# Designing a minibinder against a fatty acid metabolism regulator

The target is the fatty acid metabolism regulator protein from Mycobacteriaceae.

Target sequence: MRSAETLTFTERARRAQIVAGAIEVLAGAGYPQTSLAKIAEHVGVAKSAVLYHFTSKTEVIESVMLEVFTRAATIIVPAVHAESTALARLTAYIRANIEFVASNRVAAIALLEIITGYRNQDGLRFDQAAAGVAPPAEFAAMDPEAIFTDGVATGEFESVSPRFMKNALRAALDGAVWELGHDPDYDATGYGEQLVDMFTKAVGVAP

Starting binder sequence: GLTPEERKAEEAELKRALAQLDRIKKDNEEYKGKAAEAKKKGDHTSYDFAMMWVKLTARQIPFTKELIAAIRARLAQ

Predicted complex (target, then binder):
């Protein structure tokens, strides 16, 4: 597959335009209602122009996931890595996620639509399919389970279930995405600070 | 110009960014190997996710280089 690596500057710009349009269509219409034809209509190009770059809805979706995850990792990973204690890393994780969502509202909605709608060729959900290949160590900061595991192991946090805490935190962060999807003026910063307060209490920082 | 405190902070950030770039490059090579191994075994799911990590790390390299360049530019003032 000879694709983005061989494209001219103008072709790369068109490909990026199509990915940006796909993000908007996904966020507005949702995963099941997104099609190459709807993306072409939204961008204002012929369907054949989309097909020049993407052979399927799946290929577009993969490109959107890559783009949006890159934006998230660029914000979240450095913020977490700058902190030394488990509580400081947890606080940074929450605040950086909120910063990502607030700064990239439409992309965050699109990503959430994809993750909830994703099925691979074996019918596996995103979490099931991803479980077979651990992320690189550099991106471990994108998974908060490690923060809870470390905090418990070092005695900084009380004995909590890291997996439960990760699931609860990720669900609450997705709540911010849905609130901003409904109301772009929603106080995401306030939401994030409520989460920081709640999870600080929940881990019971040892005296 | 930068104060002595600001210069020290920028130098620390440069050190972290350089270490991050090195780690991202190593991850990119490691996951190319994992993708090749998954392909050899016919493990389509592992191949797809290993390749996703290859693409992600490859994308992060220029972003991290731009960060490094920006820090160096501030230190040169």
């Amino acid at each position: 597959m000879r694709s983005a690596e061989t494209l001219t500057f103008t072709e790369r710009a068109r490909r990026a335009q199509i990915v940006a349009g796909a993000i908007e269509v996904l966020a507005g219409a949702g995963y099941p209602q997104t099609s190459l034809a709807k993306i072409a209509e939204h961008v204002g190009v012929a369907k054949s122009a989309v097909l020049y770059h993407f052979t399927s809805k799946t290929e577009v979706i993969e490109s959107v996931m890559l783009e949006v995850f890159t934006r998230a990792a660029t914000i979240i990973v450095p913020a977490v890595h700058a902190e030394s204690t488990a509580l400081a890393r947890l606080t940074a994780y929450i605040r950086a996620n909120i910063e990502f969502v607030a700064s990239n509202r439409v992309a965050a909605i699109a990503l959430l639509e994809i993750i909830t709608g994703y099925r691979n060729q074996d019918g596996l959900r995103f979490d099931q399919a991803a479980a077979g290949v651990a992320p690189p160590a550099e991106f471990a900061a994108m998974d908060p389970e490690a923060i809870f595991t470390d905090g418990v192991a070092t005695g900084e946090f009380e004995s909590v279930s890291p997996r439960f805490m990760k699931n609860a935190l990720r669900a609450a962060l997705d709540g911010a995405v849905w609130e901003l999807g409904h109301d772009p003026d929603y106080d995401a910063t306030g939401y994030g600070e409520q989460l920081v307060d709640m999870f600080t209490k929940a881990v019971g920082v040892a005296p | 110009g930068l104060t002595p405190e600001e210069r020290k902070a920028e130098e620390a950030e440069l050190k972290r960014a350089l270490a991050q770039l090195d780690r991202i490059k190593k991850d990119n090579e490691e996951y190319k190997g994992k993708a090749a191994e998954a392909k050899k075994k016919g493990d389509h799911t592992s191949y797809d996710f290993a390749m996703m990590w290859v693409k992600l790390t490859a994308r992060q390299i220029p972003f991290t280089k731009e960060l490094i360049a920006a820090i160096r530019a501030r230190l040169a003032q």

All structures and changes in binding described here are computed predictions, and none has been measured in an experiment.

1. With Q20S in the binder's first helix and F63I in its second, predicted affinity rises sharply. Serine keeps the hydrogen bond to target E138 but gives up glutamine's packing there. Binder F63 rests against target T70, whereas isoleucine only grazes T70 and T74. Elsewhere, binder R16 reaches target A82, and binder Q60 bonds to the backbone of target T70. Smaller side chains may let the helices seat better, though neither mutation can be credited alone. This variant becomes the incumbent, the best design so far and the basis for further mutations.

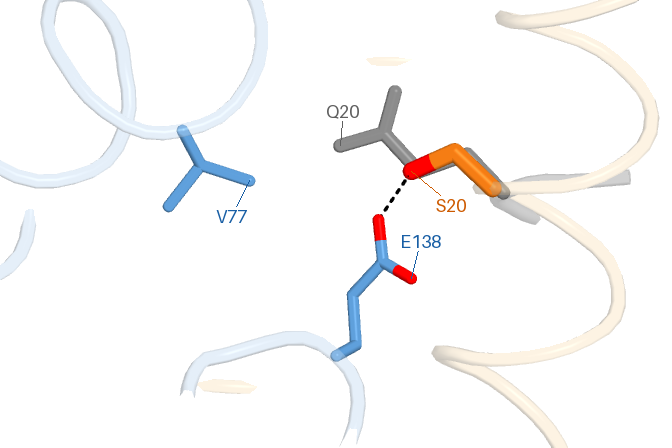
Q20S near target V77 and E138, with the old side chain in gray, the new one in orange and target residues in blue. Dashes in these pictures mark polar contacts in a single prediction; the text counts only contacts that most of the models share.

2. Y31R, in the first helix, makes predicted affinity fall steeply. Tyrosine lies against V133 and P136 in a target loop and hydrogen-bonds to the backbone of A134 and P135. Arginine retains only the A134 bond and the P136 contact. Its positive charge may be poorly suited to this lysine-rich part of the binder, so the loss need not reflect a requirement for the ring. The incumbent stays.

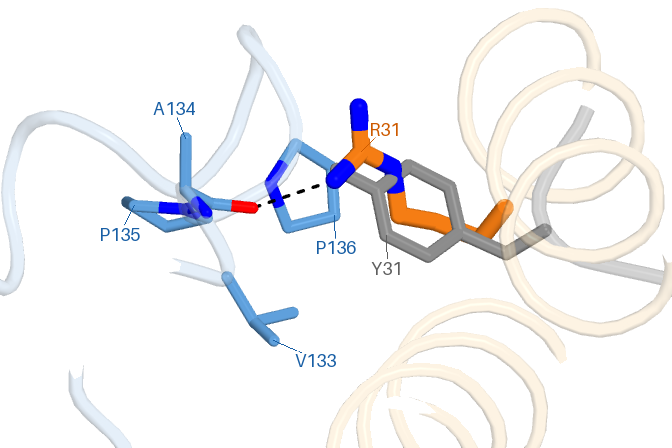
Y31R beside target V133, A134, P135 and P136.

3. Combining W53A and R59M in the second helix brings a large fall in predicted affinity. In the incumbent, W53 covers target P135, P136 and F139, while R59 lies on target L66 and forms a salt bridge with E67. The mutations remove a broad nonpolar surface and a charge, and either loss could matter. The variant cannot be placed reliably on the target and is dropped.

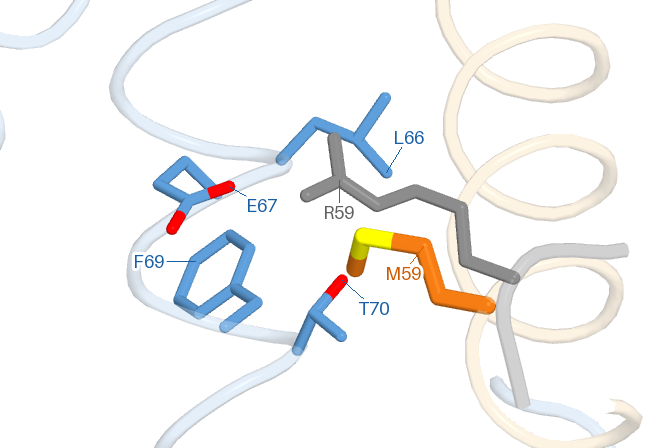
R59M, with the variant laid onto the incumbent's pose, near target L66, E67, F69 and T70.

4. T45L and S46V alter the start of the second helix, and predicted affinity falls a long way. Binder T45 hydrogen-bonds to target N120 and touches A129, while binder S46 skims target V133. Both hydroxyls give way to larger nonpolar groups, which may fit poorly, but the modelled binding arrangement is too uncertain to show this. Neither mutation is kept.

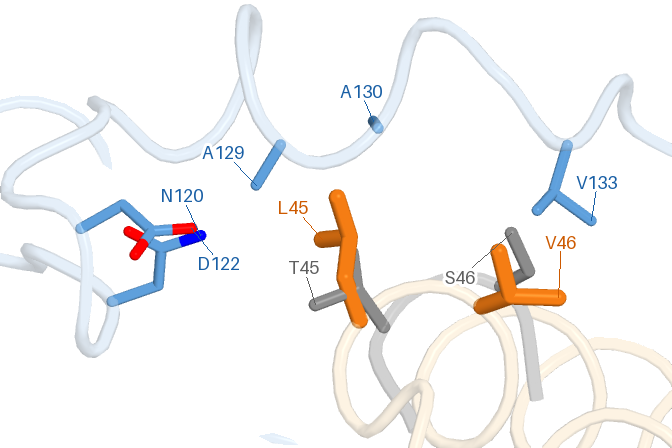
T45L and S46V with target N120, D122, A129, A130 and V133.

5. For D48N with A50L, both in the second helix, predicted affinity falls sharply. Binder position 48 loses its faint contact with target E62, while leucine presses on target V133, which alanine hardly reaches. Meanwhile binder Y31 leaves V133, and binder T45 and Q60 lose hydrogen bonds. The added bulk may displace its neighbors, although the two mutations are not separated. The incumbent stands.

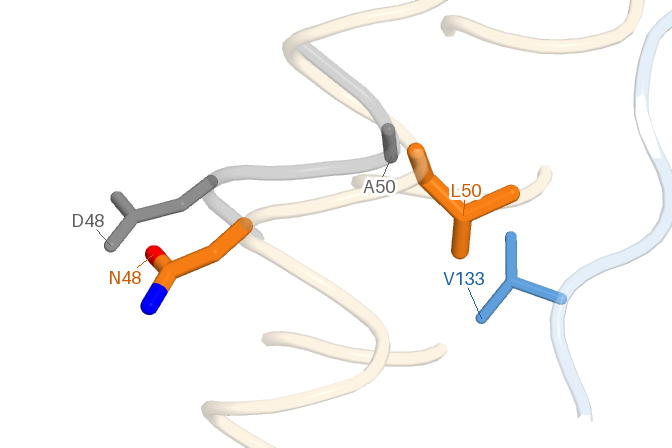
A50L and D48N, shown with target V133.

6. The first-helix pair R16M and S20N makes predicted affinity fall. Methionine does not sustain arginine's contact with target A82, and asparagine merely brushes target E138, where serine makes a hydrogen bond. Binder Q60 also loses its bonds to target T70 and T74. Any of these losses could contribute, and the binder keeps R16 and S20.

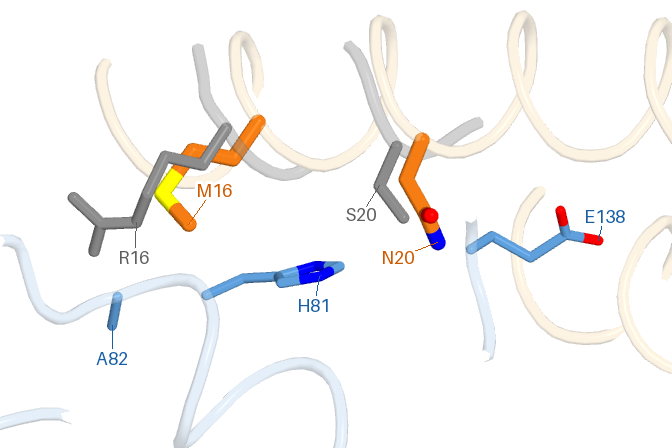
R16M and S20N near target H81, A82 and E138.

7. When R59H and I63L enter the second helix, predicted affinity falls far below the incumbent's. Histidine sits against target L66 and T70 but, being shorter and mostly neutral, does not reproduce the salt bridge to E67. Leucine, like the isoleucine it replaces, makes only marginal contact. The missing salt bridge is the likelier cause, though this pair cannot establish it. The variant is discarded.

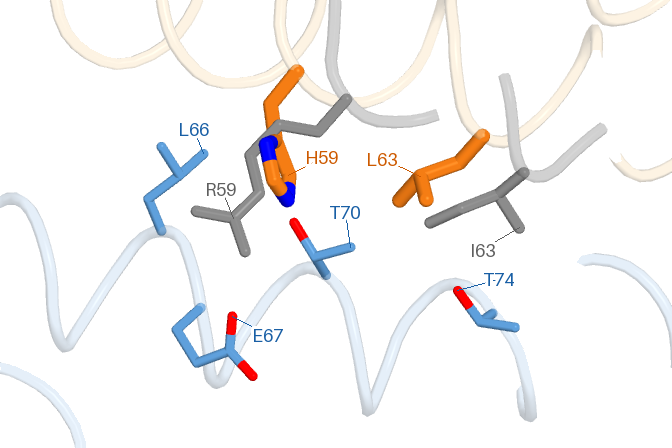
R59H and I63L facing target L66, E67, T70 and T74.

8. R23Y and R59L change one arginine in each helix, and predicted affinity falls heavily. In the incumbent, R23 lightly touches target E138 and R59 pairs with target E67. Removing positive charge near both glutamates plausibly hurts, but there is no dependable model of the new contacts. Both arginines are retained.

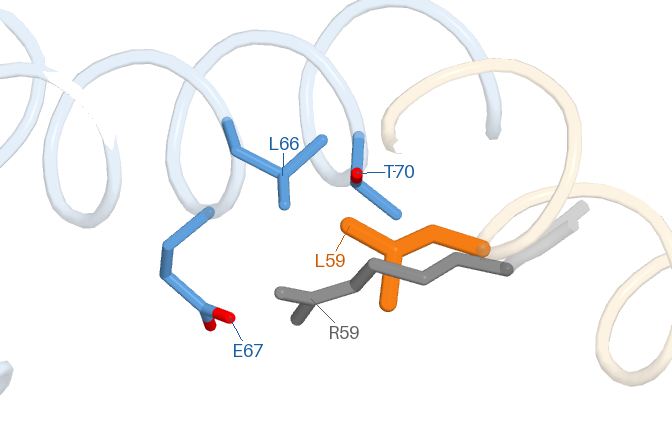
R59L, with the variant superimposed on the incumbent's pose, beside target L66, E67 and T70.

9. The single mutation K55I, midway along the second helix, produces a steep fall in predicted affinity. Lysine and isoleucine both lie against target L66, so the direct contact does not explain the result. Nearby, binder R59 leaves L66 and binder Q60 loses its bond to the backbone of target T70, while other contacts form. A branched, uncharged side chain may shift how the helix sits. Lysine stays.

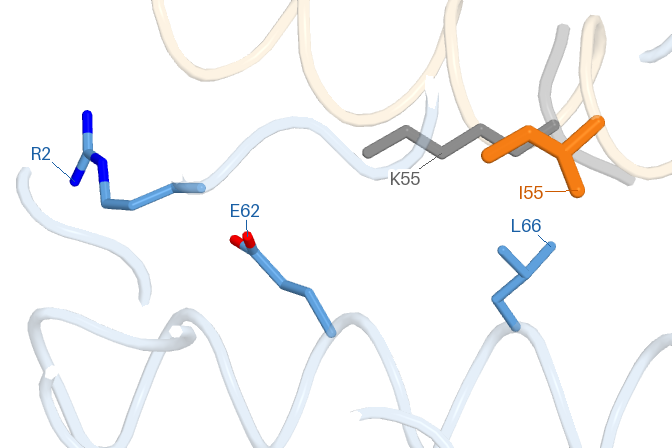
K55I with target E62 and L66.

10. With F49I in the second helix, predicted affinity rises. Isoleucine meets the same target residues as phenylalanine: F126, A129, A130 and V133. Binder H44 and T45 gain hydrogen bonds to target D122, and binder M52 reaches target F126. The smaller hydrophobic group seems to satisfy this patch while letting its neighbors approach. This variant is the new incumbent.

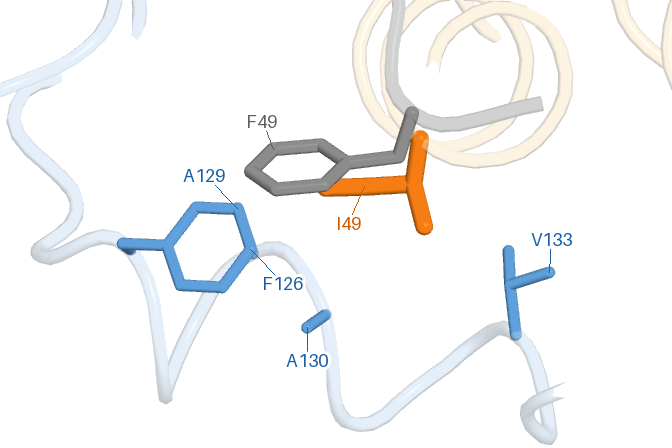
F49I among target F126, A129, A130 and V133.

11. R23N in the first helix and Q60I in the second leave predicted affinity about level. The salt bridge from binder position 23 to target E138 becomes a hydrogen bond. Isoleucine loses glutamine's bonds to target T74 and the T70 backbone, but packs against T74 and still meets F139. Nonpolar contact may substitute for polar contact, or the mutations may offset each other. The incumbent is unchanged.

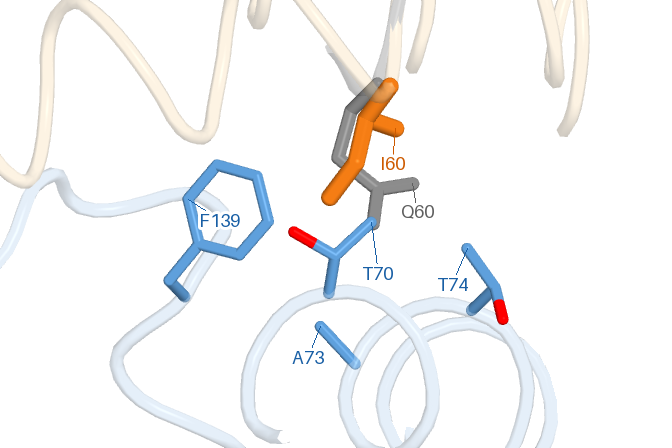
Q60I near target T70, A73, T74 and F139.

12. M52F and L67R are added to the second helix, and predicted affinity rises. Phenylalanine keeps methionine's contacts with target F69 and F126 and extends to M65 and L66, a hydrophobic surface suited to a broad ring. Arginine reaches target P78, whereas leucine has no lasting contact. Either gain could account for the result, and both mutations pass into the incumbent.

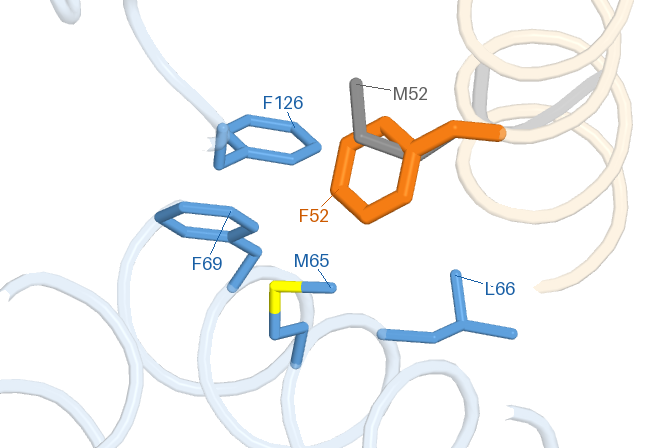
M52F with target M65, L66, F69 and F126.

13. At the same positions, F52H and R67P cause a large fall in predicted affinity. The smaller, more polar histidine still meets target L66, F69 and F126 but misses M65. Proline loses target P78 and, lacking a backbone amide hydrogen, may also disrupt the binder's helix. Their shares of the loss are unknown, and F52 and R67 remain.

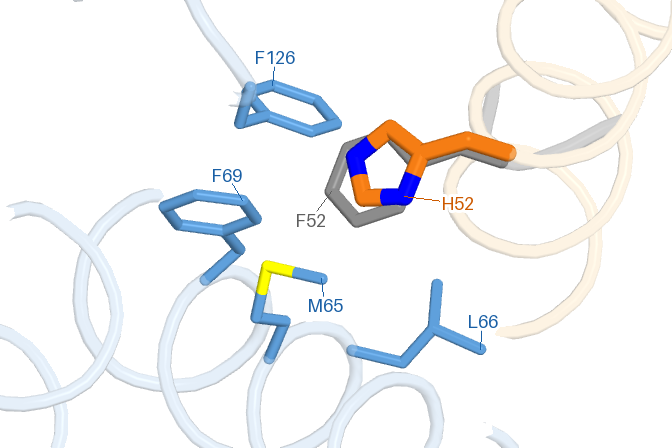
F52H with target M65, L66, F69 and F126.

14. Q60N shortens a second-helix side chain by one methylene, and predicted affinity falls. Asparagine still touches target F139 but forms no hydrogen bond to T74 or the T70 backbone. The isoleucine in variant 11 also lacks these bonds, yet it packs against T74. Reaching the target helix may therefore matter more than carrying an amide. Glutamine is kept.

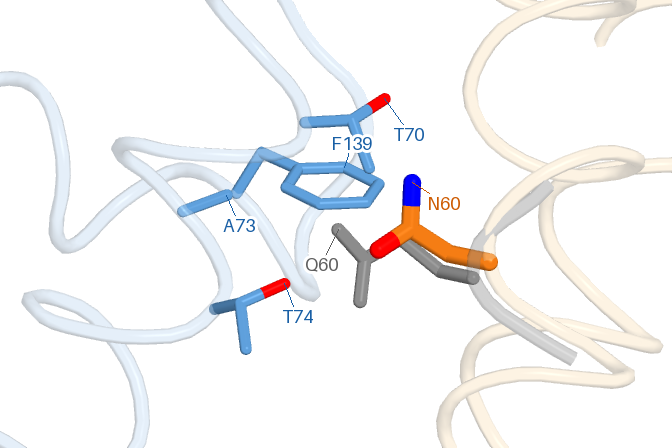
Q60N near target T70, A73, T74 and F139.

15. Y31E and W53M replace an aromatic residue in each helix, with little change in predicted affinity. Both new side chains touch target P136, but tyrosine's backbone bonds and V133 contact disappear, as does tryptophan's packing with P135 and F139. New bonds from binder D27 and K34 to the target loop's backbone may compensate. Neither ring appears essential in this setting, but the incumbent holds.

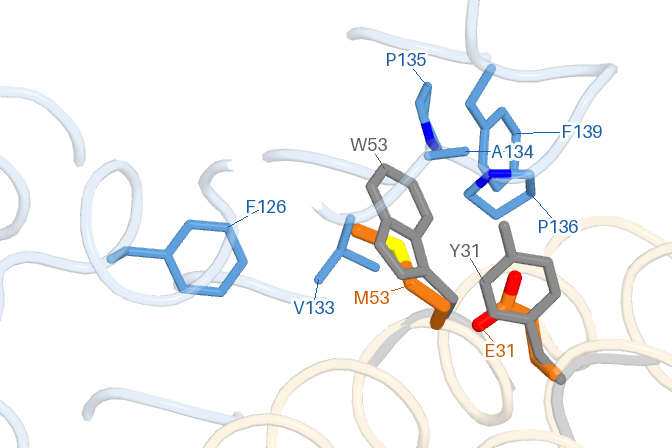
W53M and Y31E beside target F126, V133, A134, P135, P136 and F139.

16. After H44N, at the start of the second helix, predicted affinity is essentially the same. Histidine leans on Q121 in a target loop, and asparagine only just reaches it. This contact probably contributes little, and the mutation is not adopted.

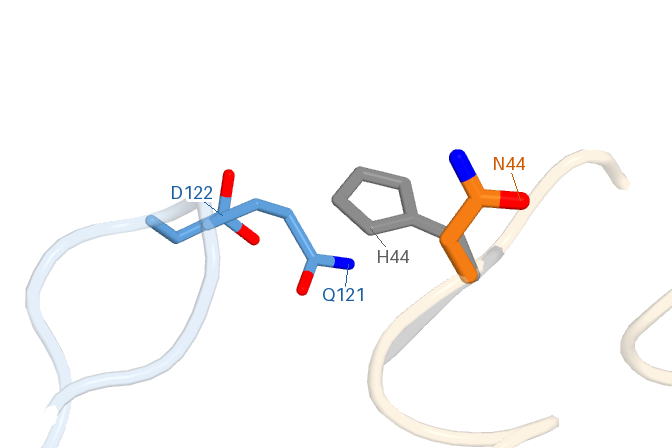
H44N next to target Q121 and D122.

17. With Y31E alone, predicted affinity holds roughly steady. Glutamate keeps the contact with target P136 while losing V133 and the backbone bonds to A134 and P135. Since those losses are tolerated, the fall with Y31R more likely reflects arginine's charge or length, although the two mutations are made in different incumbents. Tyrosine stays.

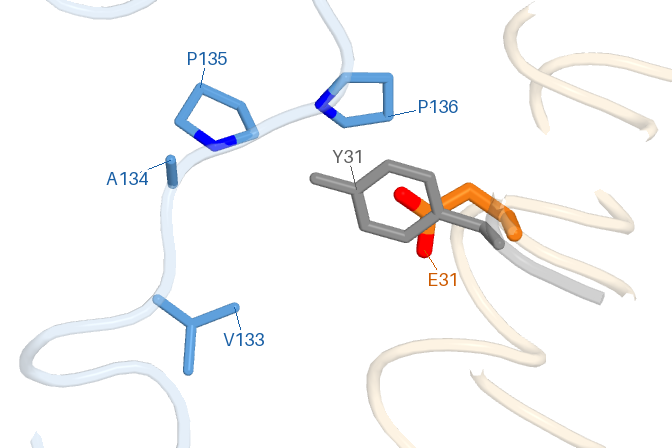
Y31E beside target V133, A134, P135 and P136.

The best design overall is variant 12, which carries Q20S, F49I, M52F, F63I and L67R and has a far higher predicted affinity than the start.

Final binder sequence: GLTPEERKAEEAELKRALASLDRIKKDNEEYKGKAAEAKKKGDHTSYDIAMFWVKLTARQIPITKERIAAIRARLAQ

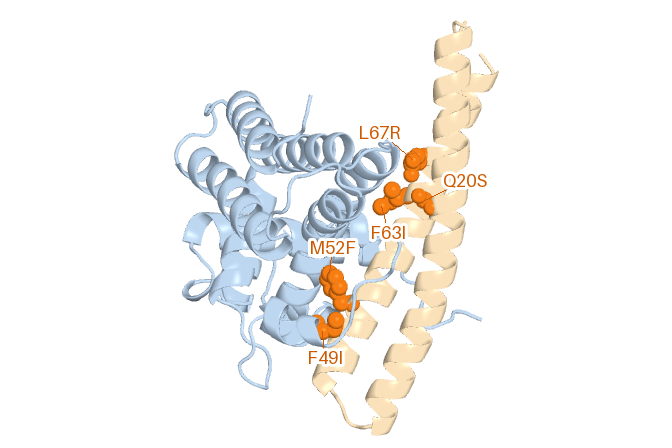
The whole final complex, with the target in pale blue, the binder in pale orange and side chains that differ from the start as orange spheres.

Against this target, the predictions favor a hydrophobic center on the binder's second helix, with side chains sized to each patch. Isoleucine is preferred to phenylalanine at binder position 49, against target F126, A129, A130 and V133. Binder F52 spans target M65, L66, F69 and F126, and is favored together with binder R67 on target P78. Binder W53, L56 and T57 surround target F139, though methionine is tolerated at 53 and the other two positions are never varied.

Around this center, the predictions favor lysine at binder position 55 and a side chain at 60 that engages target T74, such as glutamine. They also point to arginine at binder position 59, opposite target E67: every replacement fares much worse, though always alongside another mutation. Binder S20, which bonds to target E138, is favored jointly with binder I63. On the binder, the predictions argue against arginine at 31, isoleucine at 55 and asparagine at 60. Less certainly, because the evidence comes from paired mutations, they discourage added nonpolar bulk at 45, 46 and 50, alanine at 53, and proline within the second helix.